Biochemist: The target is a DUF4359 domain-containing protein from Edaphocola.

Target sequence: MKKWFAFLIIFILTGLTMWLTNPGQDKHEKAVAKAITEALSEEKVRLTEAGSLPPMLKELNEDMLDMMISPLVNQSVTREDYVVYSLTRLKLGAEDHRVGIGLFGKVFIAPQLKTTIKDNIQQYLK

Starting binder: HDLAEFLALFLKIAAGEDEPYYYFFLKTVQSADEYVNRNNDIKVIRNFLQFLEIAERHMDDRPEYKEIIRKLIADAKEKLKELQ

Predicted complex (target, then binder):
Amino acid sequence: MKKWFAFLIIFILTGLTMWLTNPGQDKHEKAVAKAITEALSEEKVRLTEAGSLPPMLKELNEDMLDMMISPLVNQSVTREDYVVYSLTRLKLGAEDHRVGIGLFGKVFIAPQLKTTIKDNIQQYLK
Amino acid sequence: HDLAEFLALFLKIAAGEDEPYYYFFLKTVQSADEYVNRNNDIKVIRNFLQFLEIAERHMDDRPEYKEIIRKLIADAKEKLKELQ
């Protein structure tokens, strides 16, 4: 009885903590923007090492890349609220995609974000 | 226009396509101006100003775009004075 009551209390406190720390829209937006900015910065490094990066892109730093994409990311991110956690959905063209999860005050972005982006921008590369 | 189009333009410019270059910088300037207006952090506004100066240097053959960027540079400098 006493052990069972302790487990129930722990479960309730965990649920309350998850509810109170469920990340908001702003945290979802910032996490996606950070992930995309990091992906663009990595691509810059790869192209620089291959000797094919245009001079204008060489002048751009990571903070500038973040500033360039953040307004568009903010418009493309939707937080899906599940009370004690939340999902990050990112609109790419006509479809949106689940790209992350908000849990315990943090947003975790799926490692497949780059692949999802590449698959959904093909129509614009013509 | 959305995020997917913007990211595709970045890849086209990285692949050496010059035609999207001016559109890319104009869209970027517009999006960054909206972002900076939501933000009163001096570091963020200085970053925007540095970006605008880069963009202005790449617009020598498009004086209409260069002039738009120069006006935004002046506005950003004025905002920095108000915050300092």
């Amino acid at each position: 009885m006493k052990k069972w009551f302790a487990f129930l209390i722990i479960f309730i406190l965990t649920g309350l903590t998850m509810w109170l720390t469920n990340p908001g829209q702003d945290k979802h937006e910032k996490a996606v923007a950070k992930a995309i900015t990091e992906a663009l910065s990595e691509e810059k490094v790869r192209l620089t090492e291959a000797g094919s990066l245009p001079p204008m892109l060489k002048e751009l730093n990571e903070d500038m890349l973040d500033m360039m994409i953040s307004p568009l990311v903010n418009q493309s991110v939707t937080r899906e609220d599940y009370v004690v956690y939340s999902l990050t959905r990112l609109k790419l063209g006509a479809e949106d995609h689940r790209v992350g999860i908000g849990l315990f005050g943090k947003v975790f972005i799926a490692p497949q974000l780059k692949t999802t982006i590449k698959d959904n921008i093909q129509q614009y590369l013509k | 226009h959305d995020l997917a189009e913007f990211l595709a333009l970045f890849l086209k410019i990285a692949a050496g396509e010059d035609e999207p270059y001016y559109y890319f910088f104009l869209k970027t300037v517009q999006s960054a101006d909206e972002y900076v207006n939501r933000n009163n952090d001096i570091k963020v506004i200085r970053n925007f100003l540095q970006f605008l100066e880069i963009a202005e240097r790449h617009m020598d053959d498009r004086p209409e775009y260069k002039e738009i960027i120069r006006k935004l540079i002046a506005d950003a400098k004025e905002k920095l004075k108000e915050l300092q």

Structural biologist: All structures and binding changes here are a computational model's predictions, not experimental observations.

Biochemist: In the binder, E5 on helix 1 touches target Y124, and F51 on helix 3 contacts target L60, M64, M67 and M68. Does E5Q+F51D improve complementarity?

Structural biologist: No, predicted binding worsens greatly, and no reliable pose emerges. Putting a charge against that greasy patch is probably costly, though E5Q may contribute. The starting binder remains the incumbent.

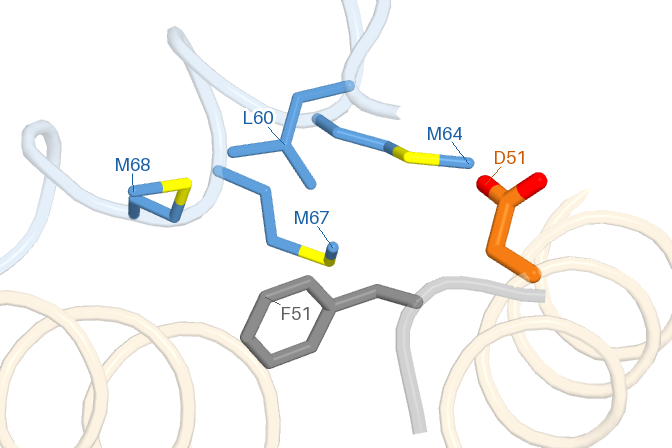
F51D overlaid on the earlier pose near L60, M64, M67 and M68, with the old side chain gray, the new orange and target residues blue. The close-ups each come from a single predicted structure, whose polar contacts are dashed; some don't hold up in repeat predictions, and the text doesn't count them.

Biochemist: On helix 1, L3 nestles against target L72, V73, S76, L90 and L92, while K12 touches target L125 and hydrogen-bonds to the Y124 backbone. Would L3F+K12R help or hurt?

Structural biologist: Hurt, the model predicts. F3 retains only L92, and R12 finds no lasting partner. Either loss could be responsible.

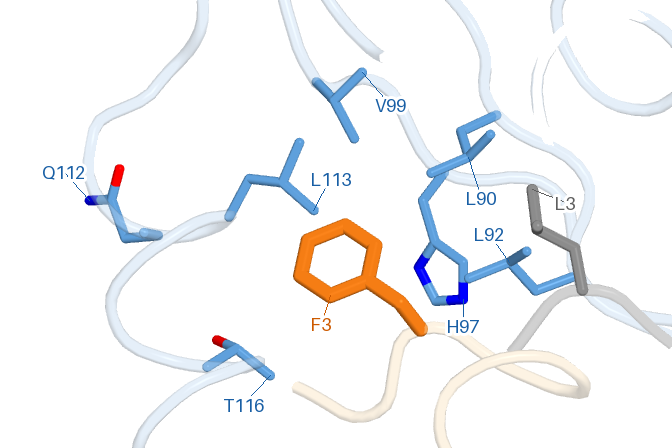
L3F near target L90 and L92, with the old binder overlaid on the new pose.

Biochemist: Nearby A8 touches target Y124 and L125. Is binding worse or better with L3F+A8G?

Structural biologist: Worse, by prediction. Here F3 reaches target I36, I69, L72 and V73, but G8 only grazes Y124. Glycine removes a packing methyl and may loosen the helix, although phenylalanine could also be at fault.

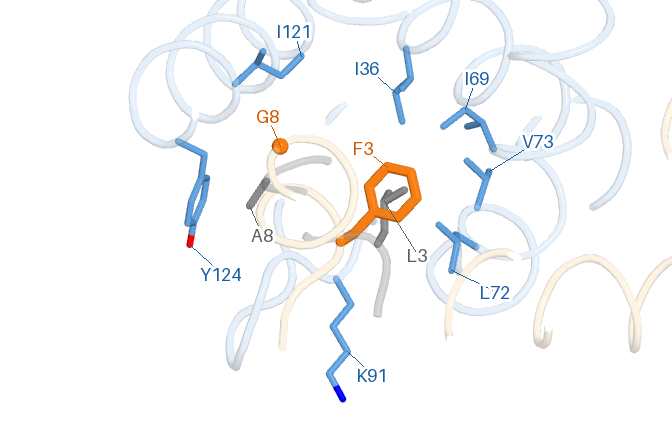
L3F and A8G with target I36, I69, L72, V73 and Y124.

Biochemist: K43, on helix 3, has no stable target contact. Does K43H compromise recognition?

Structural biologist: No, predicted recognition is essentially unaffected. Histidine makes no lasting contact either, which probably explains it. Lysine stays.

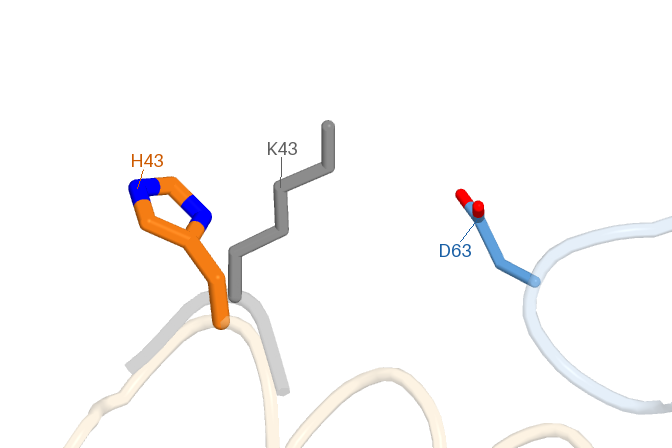
K43H near target D63.

Biochemist: E5 touches target Y124, while R38 on helix 2 has no regular partner. Does E5L+R38L improve the fit?

Structural biologist: No, computed binding worsens. L5 still touches Y124 and L38 remains unengaged, so the contacts don't explain the decline.

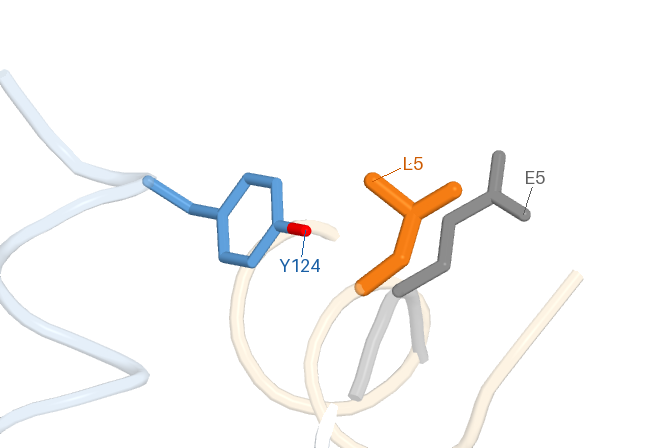
E5L beside target Y124.

Biochemist: N47, on helix 3, skims target N61, D63, M64 and M67. Would R38Y+N47Y help or hurt?

Structural biologist: Hurt badly, in the prediction, leaving no dependable pose. A bulky ring at 47 might crowd the interface, but I can't separate that from R38Y.

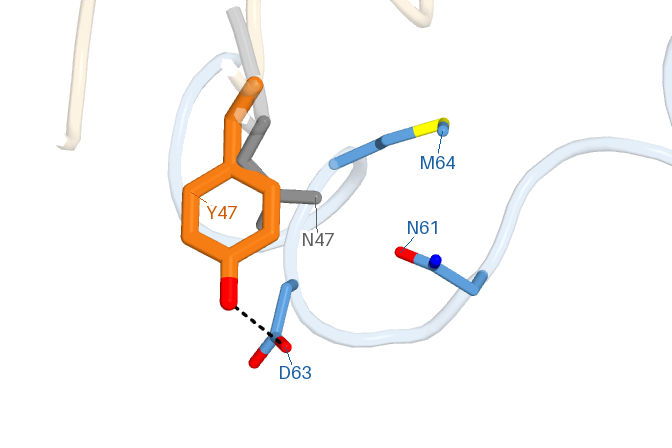
N47Y with target N61, D63 and M64.

Biochemist: A14 on helix 1 brushes target L47, S52, P54 and L57, and F25 on helix 2 touches target M56. Worse or better with A14Q+F25I?

Structural biologist: Worse, the model suggests. Q14 reaches L47 and I25 keeps M56, but binder K12 loses its hydrogen bond to target Y124. A polar amide may suit those leucines poorly, or β-branched isoleucine may unsettle helix 2.

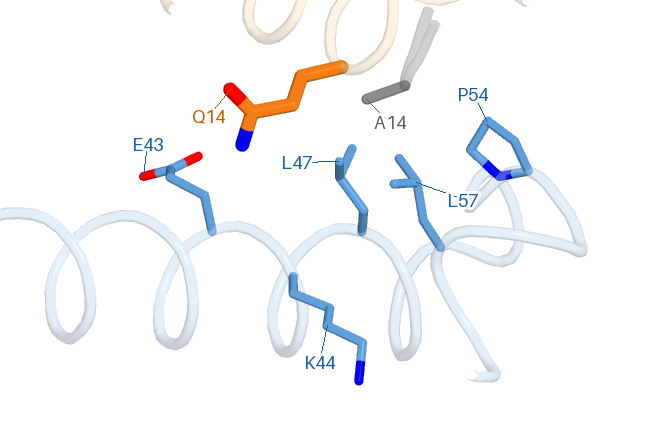
A14Q near target L47, P54 and L57.

Biochemist: H1, in the binder's N-terminal loop, grazes target L72. Does H1M compromise recognition?

Structural biologist: No, predicted recognition improves, making this the incumbent. M1 only brushes target L72 and Q75. Elsewhere, binder F25 gains target L57 while binder L11 loses target L125, so the contacts offer no clear reason.

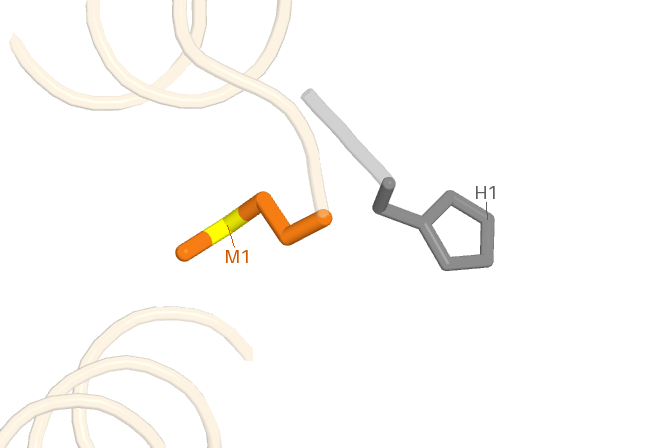
H1M, with no target residue close enough to draw.

Biochemist: F6, on helix 1, rests against target M68, I69 and L72. Does F6Y improve complementarity?

Structural biologist: No, modelled binding worsens, although tyrosine keeps that packing and hydrogen-bonds to the M68 backbone. Perhaps the bond doesn't repay stripping water from the hydroxyl.

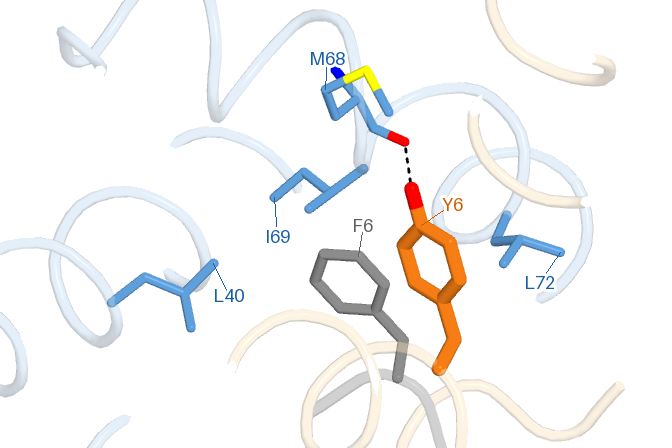
F6Y with target M68, I69 and L72.

Biochemist: T28, on helix 2, touches target M68. Would T28V help or hurt?

Structural biologist: Hurt, by prediction. The similarly shaped valine still meets M68, but binder K12 loses its bond to target Y124. Nothing in the local contacts explains the result.

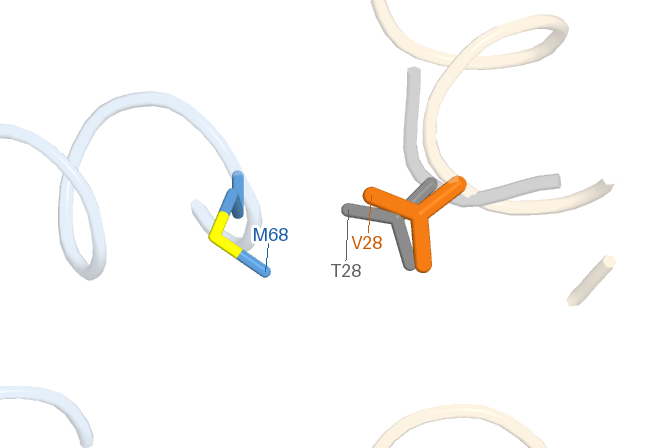
T28V beside target M68.

Biochemist: F6 contacts target M68, I69 and L72, and N47 lightly touches target D63, M64 and M67. Is F6R+N47P worse or better?

Structural biologist: Most likely neither, on these predictions. R6 keeps L72 and hydrogen-bonds to target Q75, while P47 meets D63. New contacts may offset the lost aromatic packing. The incumbent stands.

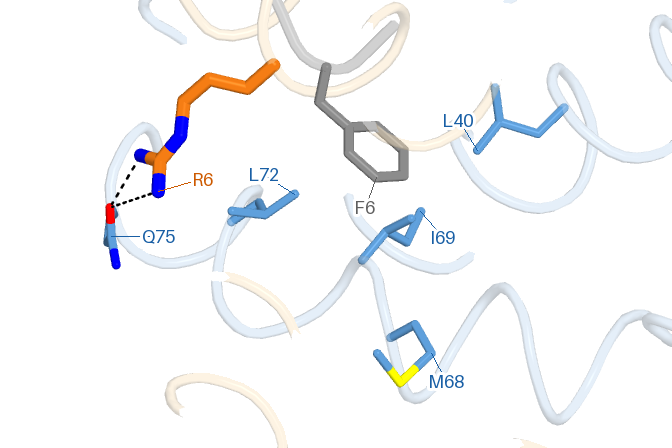
F6R with target M68, I69, L72 and Q75.

Biochemist: K12 touches target L125 and hydrogen-bonds to the backbone of target Y124 and K126. I54, on helix 3, contacts target E59 and M64. Does K12Y+I54V compromise recognition?

Structural biologist: Yes, in the model. Y12 keeps L125 but loses the hydrogen bonds, and the smaller V54 keeps its partners. I suspect the missing bonds, though neither mutation is isolated.

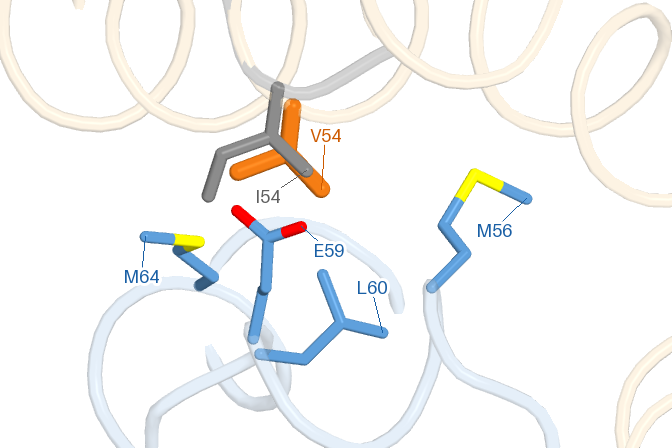
I54V near target E59 and M64.

Biochemist: On helix 3, F51 now contacts target L60, M67 and M68, while H58 touches target P55 and M56 and hydrogen-bonds to E59. Does F51Y+H58Y improve complementarity?

Structural biologist: Yes, predicted binding improves greatly, and this becomes the incumbent. Y51 adds target M64, and Y58 keeps M56 and the E59 bond. Broad rings plausibly suit these flexible methionines, with hydroxyls available to polar neighbors. The credit belongs to the pair.

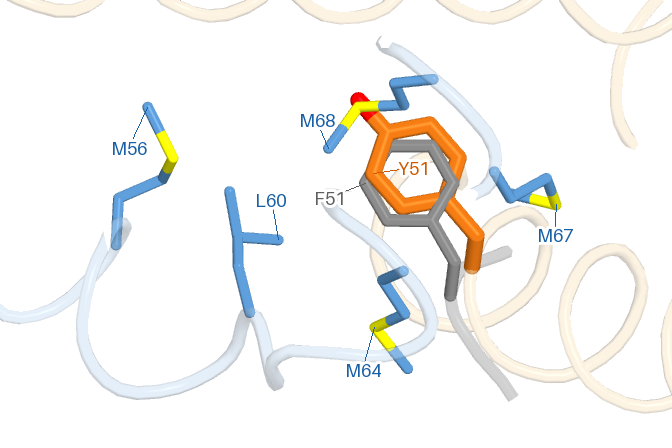
F51Y among target L60, M64, M67 and M68.

Biochemist: A14 still just skims target L47, S52, P54 and L57, as N47 does target D63, M64 and M67. Would A14L+N47A help or hurt?

Structural biologist: Help, the model says, so both are carried forward. L14 settles against target L47, L57, I121 and L125, apparently filling a hydrophobic hollow. A47 meets D63, and binder Q50 gains a hydrogen bond to target N61, so either mutation could contribute.

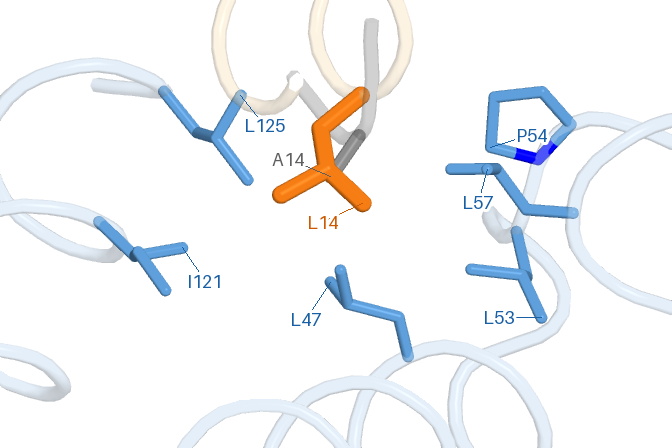
A14L among target L47, L57, I121 and L125.

Biochemist: S31 on helix 2 grazes target L72, and I54 contacts target E59 and M64. Worse or better with S31M+I54K?

Structural biologist: Much worse, by prediction. M31 rests against L72, and K54 forms a salt bridge with E59 but loses M64. An exposed ion pair may poorly replace hydrophobic packing, or the larger methionine may displace the binder.

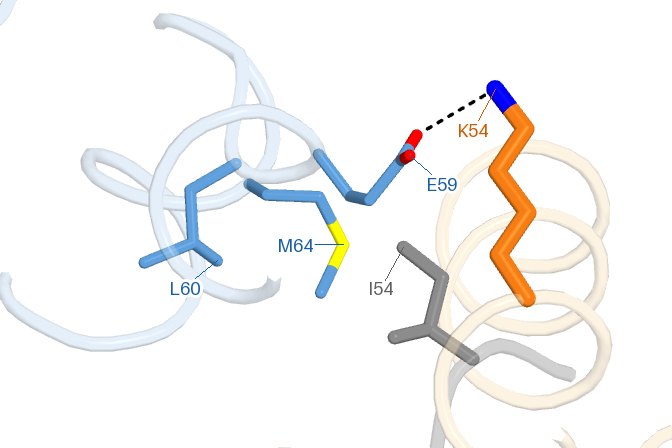
I54K near target E59, L60 and M64.

Biochemist: On helix 1, I13 touches target M56 and L57, and L14 contacts target L47, L57, I121 and L125. Does I13M+L14Q compromise recognition?

Structural biologist: Yes, predicted recognition suffers. M13 keeps its partners, but Q14 loses I121 and L125. Both designs with glutamine here decline, suggesting a nonpolar preference, though each carries another mutation.

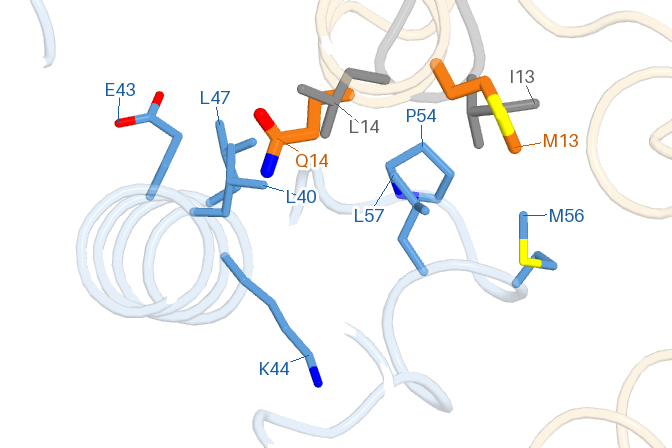
L14Q and I13M with target L47, M56 and L57.

Biochemist: L7, on helix 1, touches target L40. Does L7D improve complementarity?

Structural biologist: No, computed binding is about unchanged. D7 has no persistent contact, and binder F10 loses target K44 and L65. The contacts don't explain this tolerance. Leucine stays.

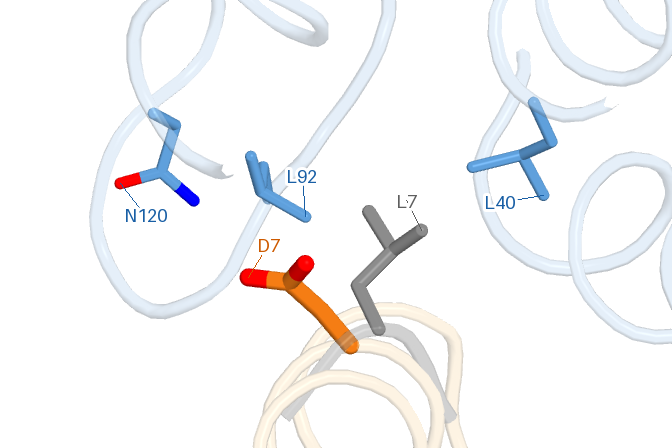
L7D near target L40, L92 and N120.

Biochemist: Which design is best overall?

Structural biologist: The one carrying H1M+A14L+N47A+F51Y+H58Y, predicted to bind far better than the start, with a confidently modelled interface.

Final binder: MDLAEFLALFLKILAGEDEPYYYFFLKTVQSADEYVNRNNDIKVIRAFLQYLEIAERYMDDRPEYKEIIRKLIADAKEKLKELQ

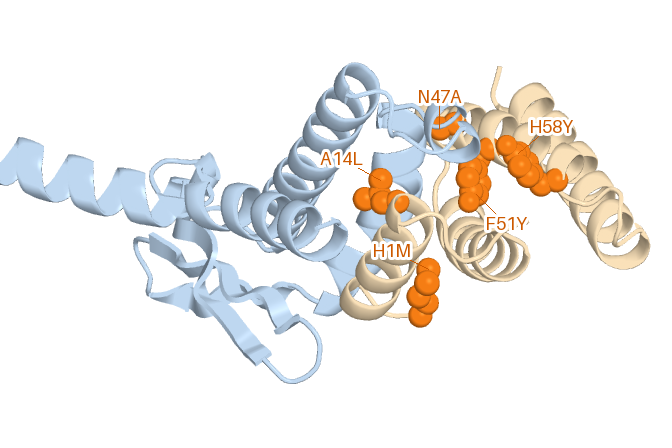
The final complex, with the target pale blue, the binder pale orange and changed side chains as orange spheres.

Biochemist: What does this target want from a binder?

Structural biologist: The predictions favor broad hydrophobic coverage with polar contacts at the edges. On helix 1, that means leucine at 3 against target L72, V73 and L92, phenylalanines at 6 and 10 against the target surface around L40, L65 and I69, and leucine at 14 between target L47, L57, I121 and L125.

On helix 3, they favor tyrosine at 51 over target L60, M64, M67 and M68, isoleucine at 54 beside M64, and tyrosine at 58 against M56. Binder Y58 and R57 engage target E59, and Q50 bonds to target N61. Methionine at 1 is favored for unclear reasons, while 7 and 43 each tolerate the substitution tried.

They disfavor tyrosine at 6 and valine at 28. Less certainly, because the mutations come paired, they argue against charge at 51 or 54, glutamine at 14, phenylalanine at 3, glycine at 8, tyrosine at 47 and replacing K12. An added hydrogen bond or salt bridge alone doesn't ensure better predicted binding.